The site on the fibrillarin-like rRNA/tRNA 2'-O-methyltransferase posed a problem of mixed chemistry. Its strands and helices presented nonpolar side chains among lysines, arginines and glutamates, so a binder had to cover a greasy surface while leaving the charged groups either water or a partner.

Target sequence: MIKKSKVFEVYEGRMNKLYTVNLIPGKSVYDESLSRQNNIEYREWNAYSSKLAAAILNKCPNIFLRKNDVVLYLGSSTGTTVSHVSDIVGKEGFVFAVDIAPRVMRDLVFNLEARKNVAPVLADGNNFKALREKVSMVDVIYQDIAQKNQVDIFLNSVNTFMKKDGYAIIAVKARSIDVTRKPKQIFNEIREILQRELTIIDFRELEPYQKDHVMFICKRK

Starting design, a 67-residue minibinder: MKTAEELKKEALELYEKLKDIDEVTFEWYAIIKITENWYRFGLITEEERVKRLEDFVKWLKQKLKER

The two are predicted to dock like this:
Amino acid sequence: MIKKSKVFEVYEGRMNKLYTVNLIPGKSVYDESLSRQNNIEYREWNAYSSKLAAAILNKCPNIFLRKNDVVLYLGSSTGTTVSHVSDIVGKEGFVFAVDIAPRVMRDLVFNLEARKNVAPVLADGNNFKALREKVSMVDVIYQDIAQKNQVDIFLNSVNTFMKKDGYAIIAVKARSIDVTRKPKQIFNEIREILQRELTIIDFRELEPYQKDHVMFICKRK
Amino acid sequence: MKTAEELKKEALELYEKLKDIDEVTFEWYAIIKITENWYRFGLITEEERVKRLEDFVKWLKQKLKER
């Protein structure tokens, strides 16, 4: 039986399964299971394919995505997590799905073309001029990129696009920063950098779903 | 002056001729959604909405000339 979880518009079932309500009934995005209960269609949200789902299963009590939120998503890839964010914010919300890689963006467009609340933005996250041409002020920034300077990109994105009362979320893979240092050392350094400019309101390790990954949830000071 | 709906129809006709070009496809799925949402959110006026759609149509015409 699928029921509401503690996280807004996120549902849970047996065996630690997570779900969102399908914005486009009848259509999956990444071959996830579709389940119907009481005339509502749910899409399974796989924590091995989505770092945000992993954070929820690792007891993150709030991901700060709300109905009608406008989201800047940096590192959208082929749209797996973006599609669940799209479900959560709903048809009156919006997701700017940013990625640098044209081939990956082609897949995202194909996978999400029916979703009117998601717009692809092909851009380097460092290129704020290109981003400003398309991206408005947003309620939430979600970042999941592999670039070494990802923390700088994150902080600049917050300063440029985030509304005063917004939230900013960053997923960090230790190996993307430095393959020669221990992950814990890297995460501690990132925490110190983030704390200078932001208030960290939650921190989650993403194992066993994502090895050597953490997620920080932040807001403005 | 053309309406936003007329401009979107014109853009669709041009897109159908250009959709094999990745850049055009990405902009097709982006620009109209973004413009309509900025208008819905009150971030741009109707005049600005029409201007953005006109610019998109001009951009598509330029891409067609370049092939």

The binder met the site mainly through its second helix. Every structure and outcome described here was computed, and none was measured. Each trial edited the working design, the best binder up to that point, and was compared with it.

## Trial 1: Y29->T/A30->R

Binder Y29 lay against target V109, E113 and P120 and hydrogen-bonded to E113, while its neighbor A30 rested on P120. Y29->T/A30->R was predicted to be severely damaging. No reliable binding arrangement emerged. Losing the ring or crowding arginine into an alanine's space could each have been responsible.

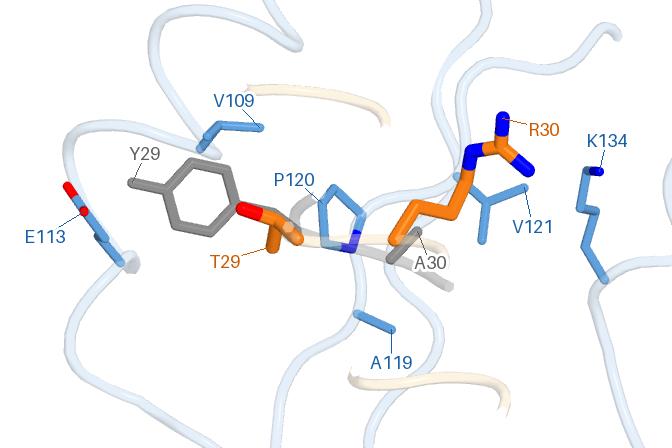
Y29->T/A30->R near target V109, E113, P120 and K134, with old side chains gray, new ones orange and target residues blue. Only one of the repeated predictions is pictured each time, with dashes for its possible hydrogen bonds; the description keeps to bonds found in a majority of the models.

## Trial 2: L43->F/R52->E

L43, in a binder loop, grazed target S136, and R52, in the third helix, grazed target E133. Predicted affinity was far lower after L43->F/R52->E, and the binder could not be placed with confidence. Such marginal contacts did not explain so large a loss.

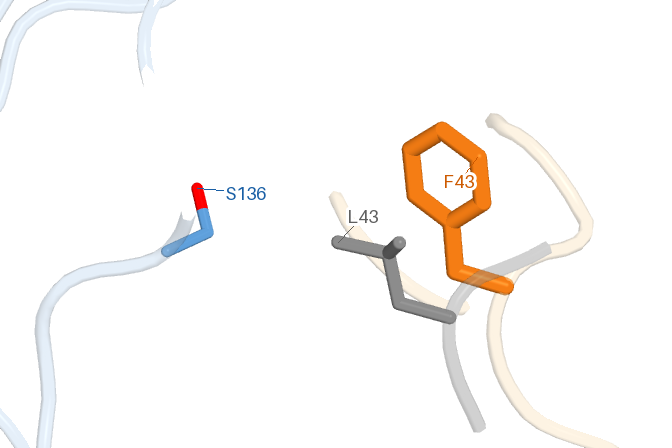
L43->F beside target S136.

## Trial 3: F26->D/K33->R

Binder F26 nestled among target P102, M105, R106, V109 and L122. Binder K33 lay along target F94, K116 and A119 and hydrogen-bonded to the backbone of R115 and V118. F26->D/K33->R was expected to reduce affinity greatly. The modelled complex became unreliable. Burying a carboxylate in a largely nonpolar pocket was a plausible cause, although this trial alone could not separate the edits.

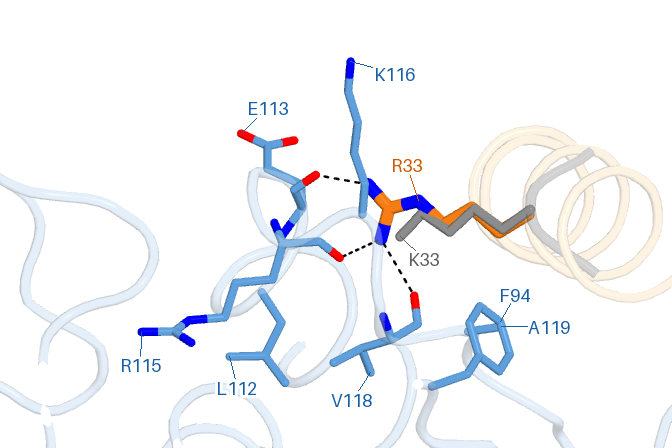
K33->R near target F94, E113, R115, K116 and V118.

## Trial 4: E27->Y

Binder E27 formed a salt bridge with target K134. The single edit E27->Y was predicted to be highly damaging and left no dependable interface. The lost charge pair probably mattered, and the bulky ring may have added a cost of its own.

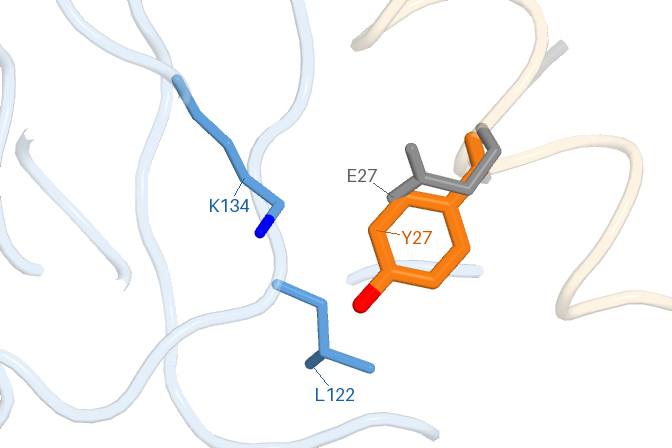
E27->Y beside target L122 and K134.

## Trial 5: E27->Q/Y29->V

E27->Q/Y29->V neutralized the binder's partner for target K134 and removed the ring that touched target V109, E113 and P120. Predicted affinity was much lower. With no credible complex to inspect, the cause remained uncertain, but glutamine could not form the salt bridge, nor valine the hydrogen bond to E113.

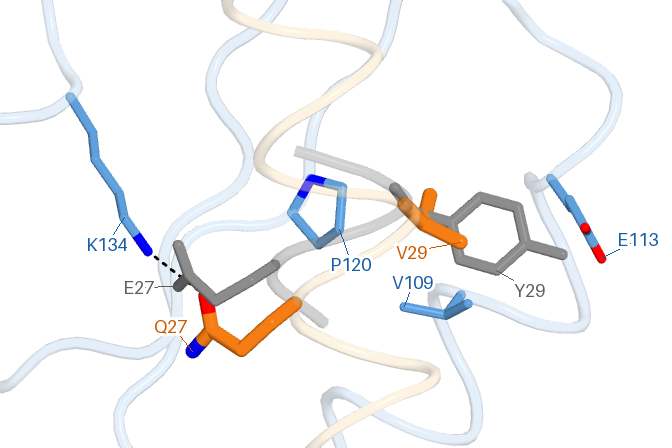
E27->Q/Y29->V with target V109, E113, P120 and K134.

## Trial 6: N37->H

Binder N37 leaned on F94, in a target strand. N37->H was expected to enhance affinity, and it entered the working design. Histidine retained F94 and also reached target V70, while binder A30 gained contact with target K134. The flat imidazole probably covered this nonpolar patch better than the smaller amide had.

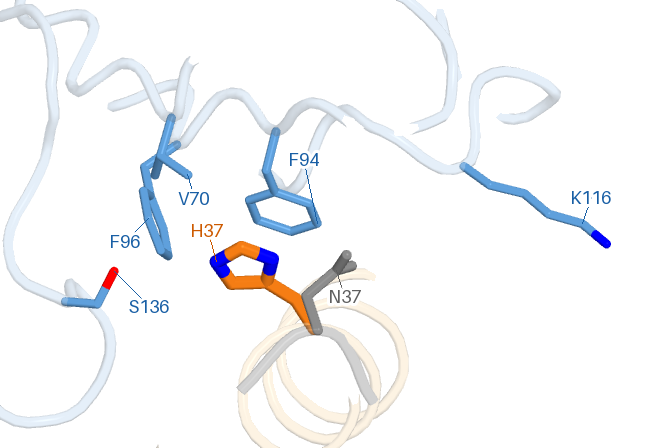
N37->H near target V70, F94, F96 and S136.

## Trial 7: E27->D/Y29->H

E27->D/Y29->H shortened the acid paired with target K134 and replaced the phenol hydrogen-bonded to target E113. The pair was predicted to be damaging. Binder D27 preserved the salt bridge, and H29 still touched target V109, E113 and P120, but the hydrogen bond was gone. That loss or the shorter reach of aspartate may have accounted for the result.

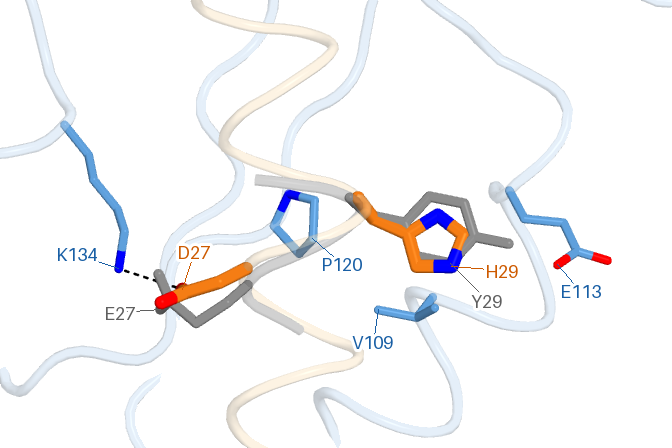
E27->D/Y29->H beside target V109, E113, P120 and K134.

## Trial 8: E27->K

E27->K reversed the binder's charge in the salt bridge to target K134. Predicted affinity was lower. The lysine found no lasting partner, and binder I34 lost target F94. New hydrogen bonds, from binder H37 to target S136 and from binder W38 to the K134 backbone, apparently did not compensate. As with tyrosine, the result suggested that this position needed an acid.

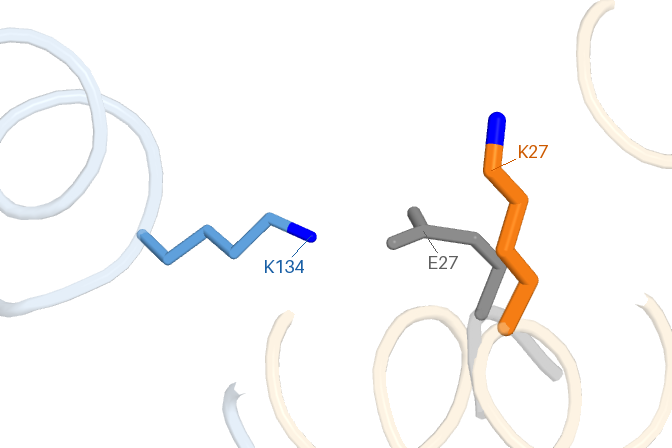
E27->K beside target K134.

## Trial 9: F26->M

F26->M put a flexible nonpolar chain in place of the binder ring enclosed by target P102, M105, R106, V109 and L122. The edit was expected to reduce affinity. Methionine held M105, R106 and V109 but lost P102 and L122, suggesting that the pocket rewarded the breadth of a ring as well as hydrophobicity.

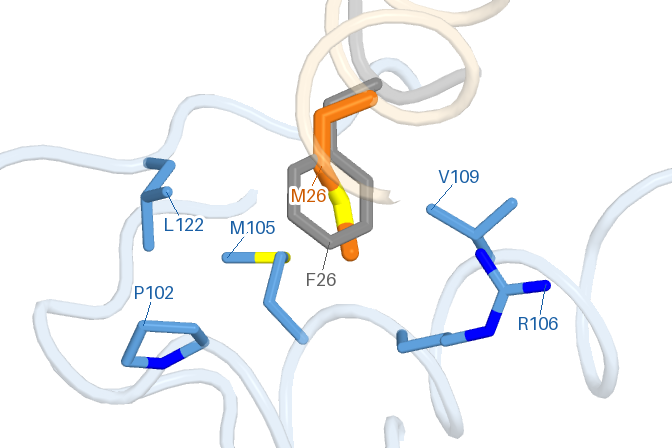
F26->M among target P102, M105, R106, V109 and L122.

## Trial 10: K33->R

In the working design, K33 touched target F94 and A119 and hydrogen-bonded to the backbone of R115 and V118. On its own, K33->R was predicted to be advantageous, and it was carried forward. Arginine kept F94 and those bonds, exchanged A119 for K116, and added a bond to the target backbone at E113. Its guanidinium probably bridged the carbonyls more fully than an ammonium group could. By inference, F26->D had been the liability in trial 3.

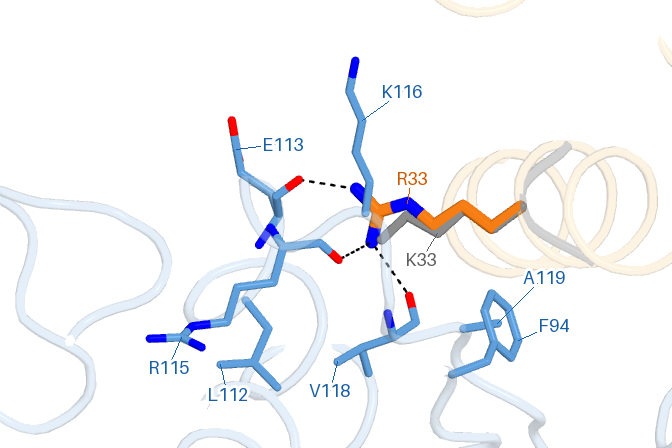
K33->R with target F94, E113, R115, K116, V118 and A119.

## Trial 11: D22->I/Y29->H

Binder D22 lay against target R106 in a salt bridge, and binder Y29 covered target V109, E113 and P120. With D22->I/Y29->H, predicted affinity was lower. Isoleucine touched R106 without pairing its charge, and H29 lost E113. Either loss could have outweighed the new contacts of binder H37 with target F96 and S136.

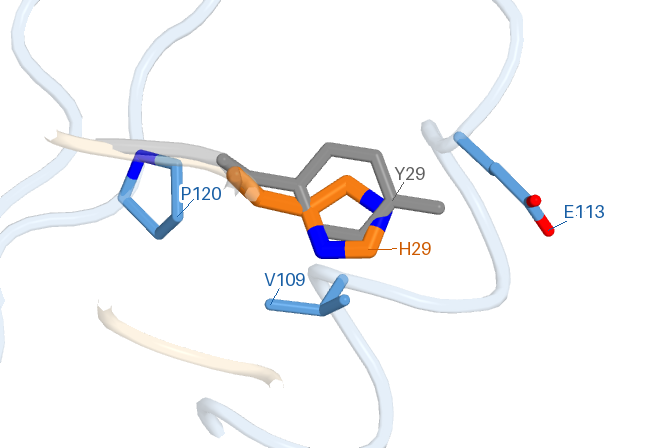
Y29->H beside target V109, E113 and P120.

## Trial 12: I31->T

Binder I31 only brushed target K134. I31->T was predicted to be tolerated, with no clear gain, and was not adopted. Threonine made no persistent contact with the target. Elsewhere, binder R33 gained target A119, binder H37 gained target F96 and S136, and binder A30 lost K134, apparently to little net effect.

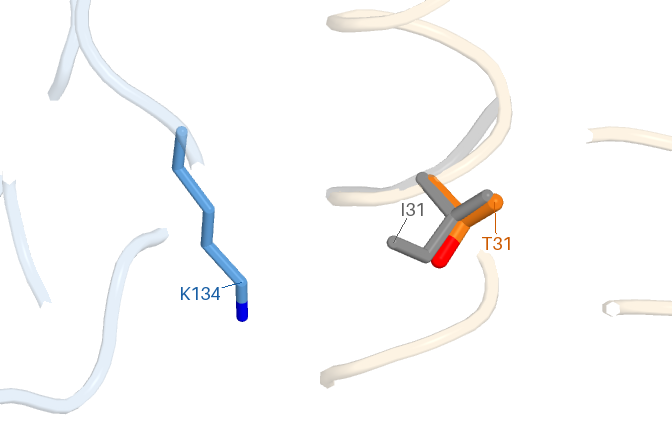
I31->T near target K134.

## Trial 13: R40->D

R40->D reversed a binder charge that had formed a salt bridge with E92, in a target loop. Predicted affinity was essentially unchanged, and the working design kept arginine. Aspartate had no stable partner, and binder H37 slipped off target V70. The bridge may have been worth little, as is common for ion pairs exposed to water.

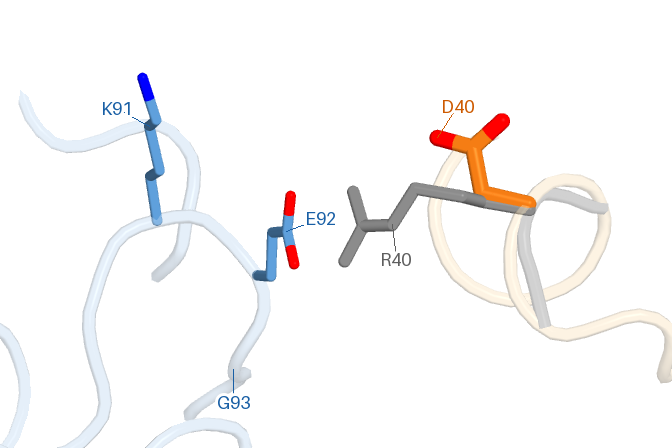
R40->D near target K91, E92 and G93.

## Trial 14: R33->G

R33->G removed the binder side chain that lay along target F94 and K116 and bonded to the backbone of E113, R115 and V118. It was expected to reduce affinity sharply. Glycine kept only a glancing contact with F94. The missing hydrogen bonds were the likely cause, perhaps compounded by glycine's tendency to loosen helices.

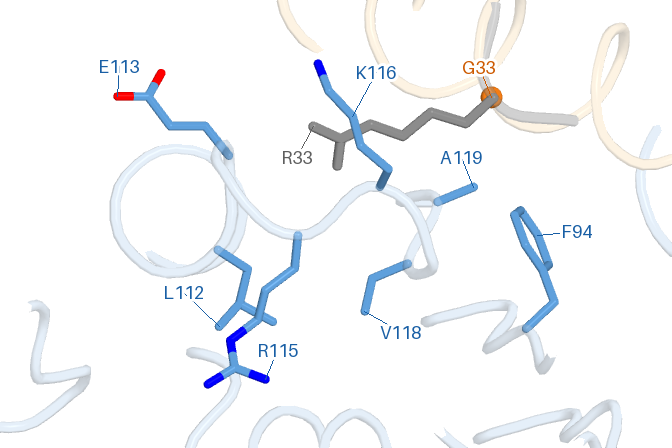
R33->G near target F94, E113, R115, K116 and V118.

## Trial 15: R33->S

R33->S substituted a short hydroxyl side chain for the same arginine, which spanned target F94, K116 and the nearby backbone. Predicted affinity was far lower. Serine touched target F94 and A119 but made none of the backbone bonds, and binder H37 and F41 both lost target V70. A hydrogen-bond donor here apparently needed length as well.

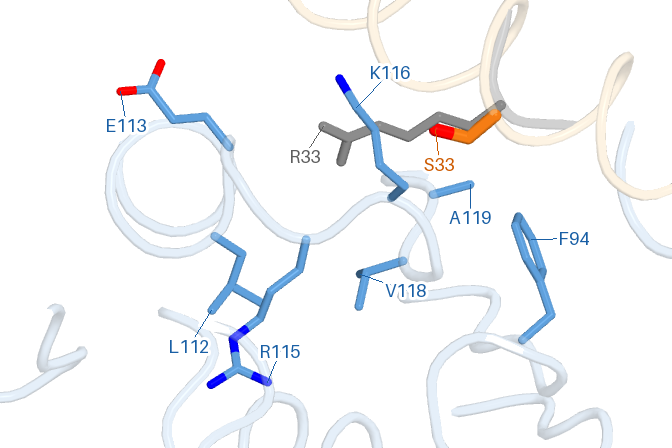
R33->S with target F94, E113, R115, V118 and A119.

## Trial 16: I31->Y

I31->Y placed a large ring where the binder's isoleucine had skimmed target K134. The edit was predicted to be tolerated without benefit, so I31 stayed. Tyrosine did not settle against the target, while binder H37 gained target F96 and binder A30 lost K134. Similar outcomes for threonine and tyrosine suggested that this position contributed little to recognition.

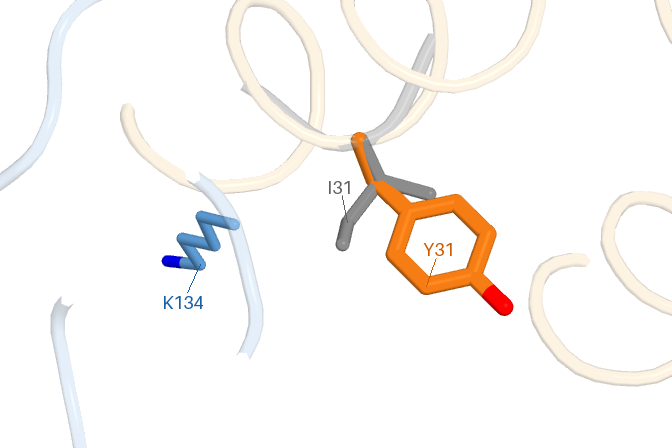
I31->Y near target K134.

## Trial 17: W28->Y/F41->A

Binder W28 had no sustained contact with the target, whereas F41 rested on target V70. W28->Y/F41->A was expected to enhance affinity, and both edits were retained. Neither new residue engaged the target steadily, so the contacts did not explain the gain, and neither edit could be credited alone.

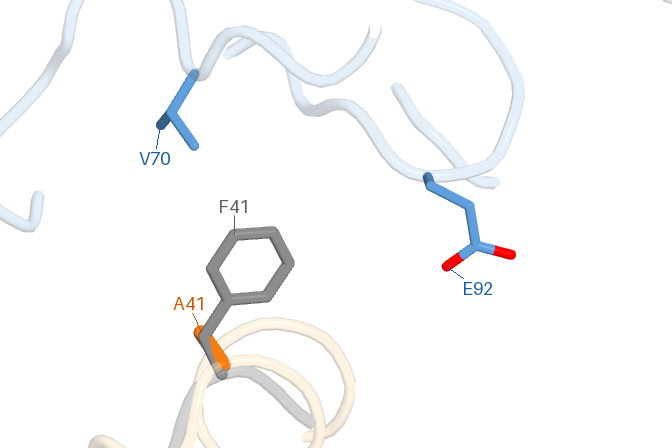
F41->A near target V70 and E92.

## What the predictions favored

The best design overall carried W28->Y/K33->R/N37->H/F41->A. Its interface was modelled with confidence, and its predicted affinity was far higher than that of the starting design.

Final sequence: MKTAEELKKEALELYEKLKDIDEVTFEYYAIIRITEHWYRAGLITEEERVKRLEDFVKWLKQKLKER

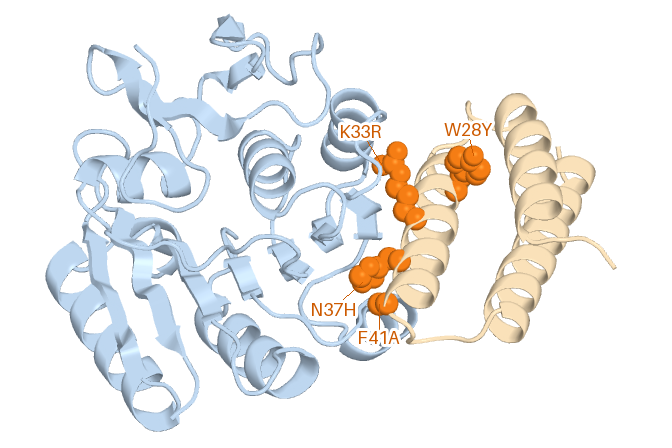
The final complex, with the target pale blue, the binder pale orange and side chains that differed from the start as orange spheres.

The predictions favored a helix that combined nonpolar packing with well-placed polar groups. On the binder, this meant a broad aromatic ring at 26 for the pocket between target P102 and L122, arginine at 33 to reach the target backbone, and histidine at 37 over target V70 and F94. Glutamate was preferred at 27, opposite target K134. Binder Y29, D22 and a small residue at 30 also appeared worth keeping, although they were edited only in pairs. Binder I34 and W38 supplied further packing but were never varied.

Binder positions 31 and 40 accepted the substitutions tried, and the ring at 41 was dispensable, at least alongside W28->Y. The predictions disfavored a charged or flexible replacement at 26, removal of the acid at 27, a short side chain at 33 and, for unclear reasons, L43->F/R52->E.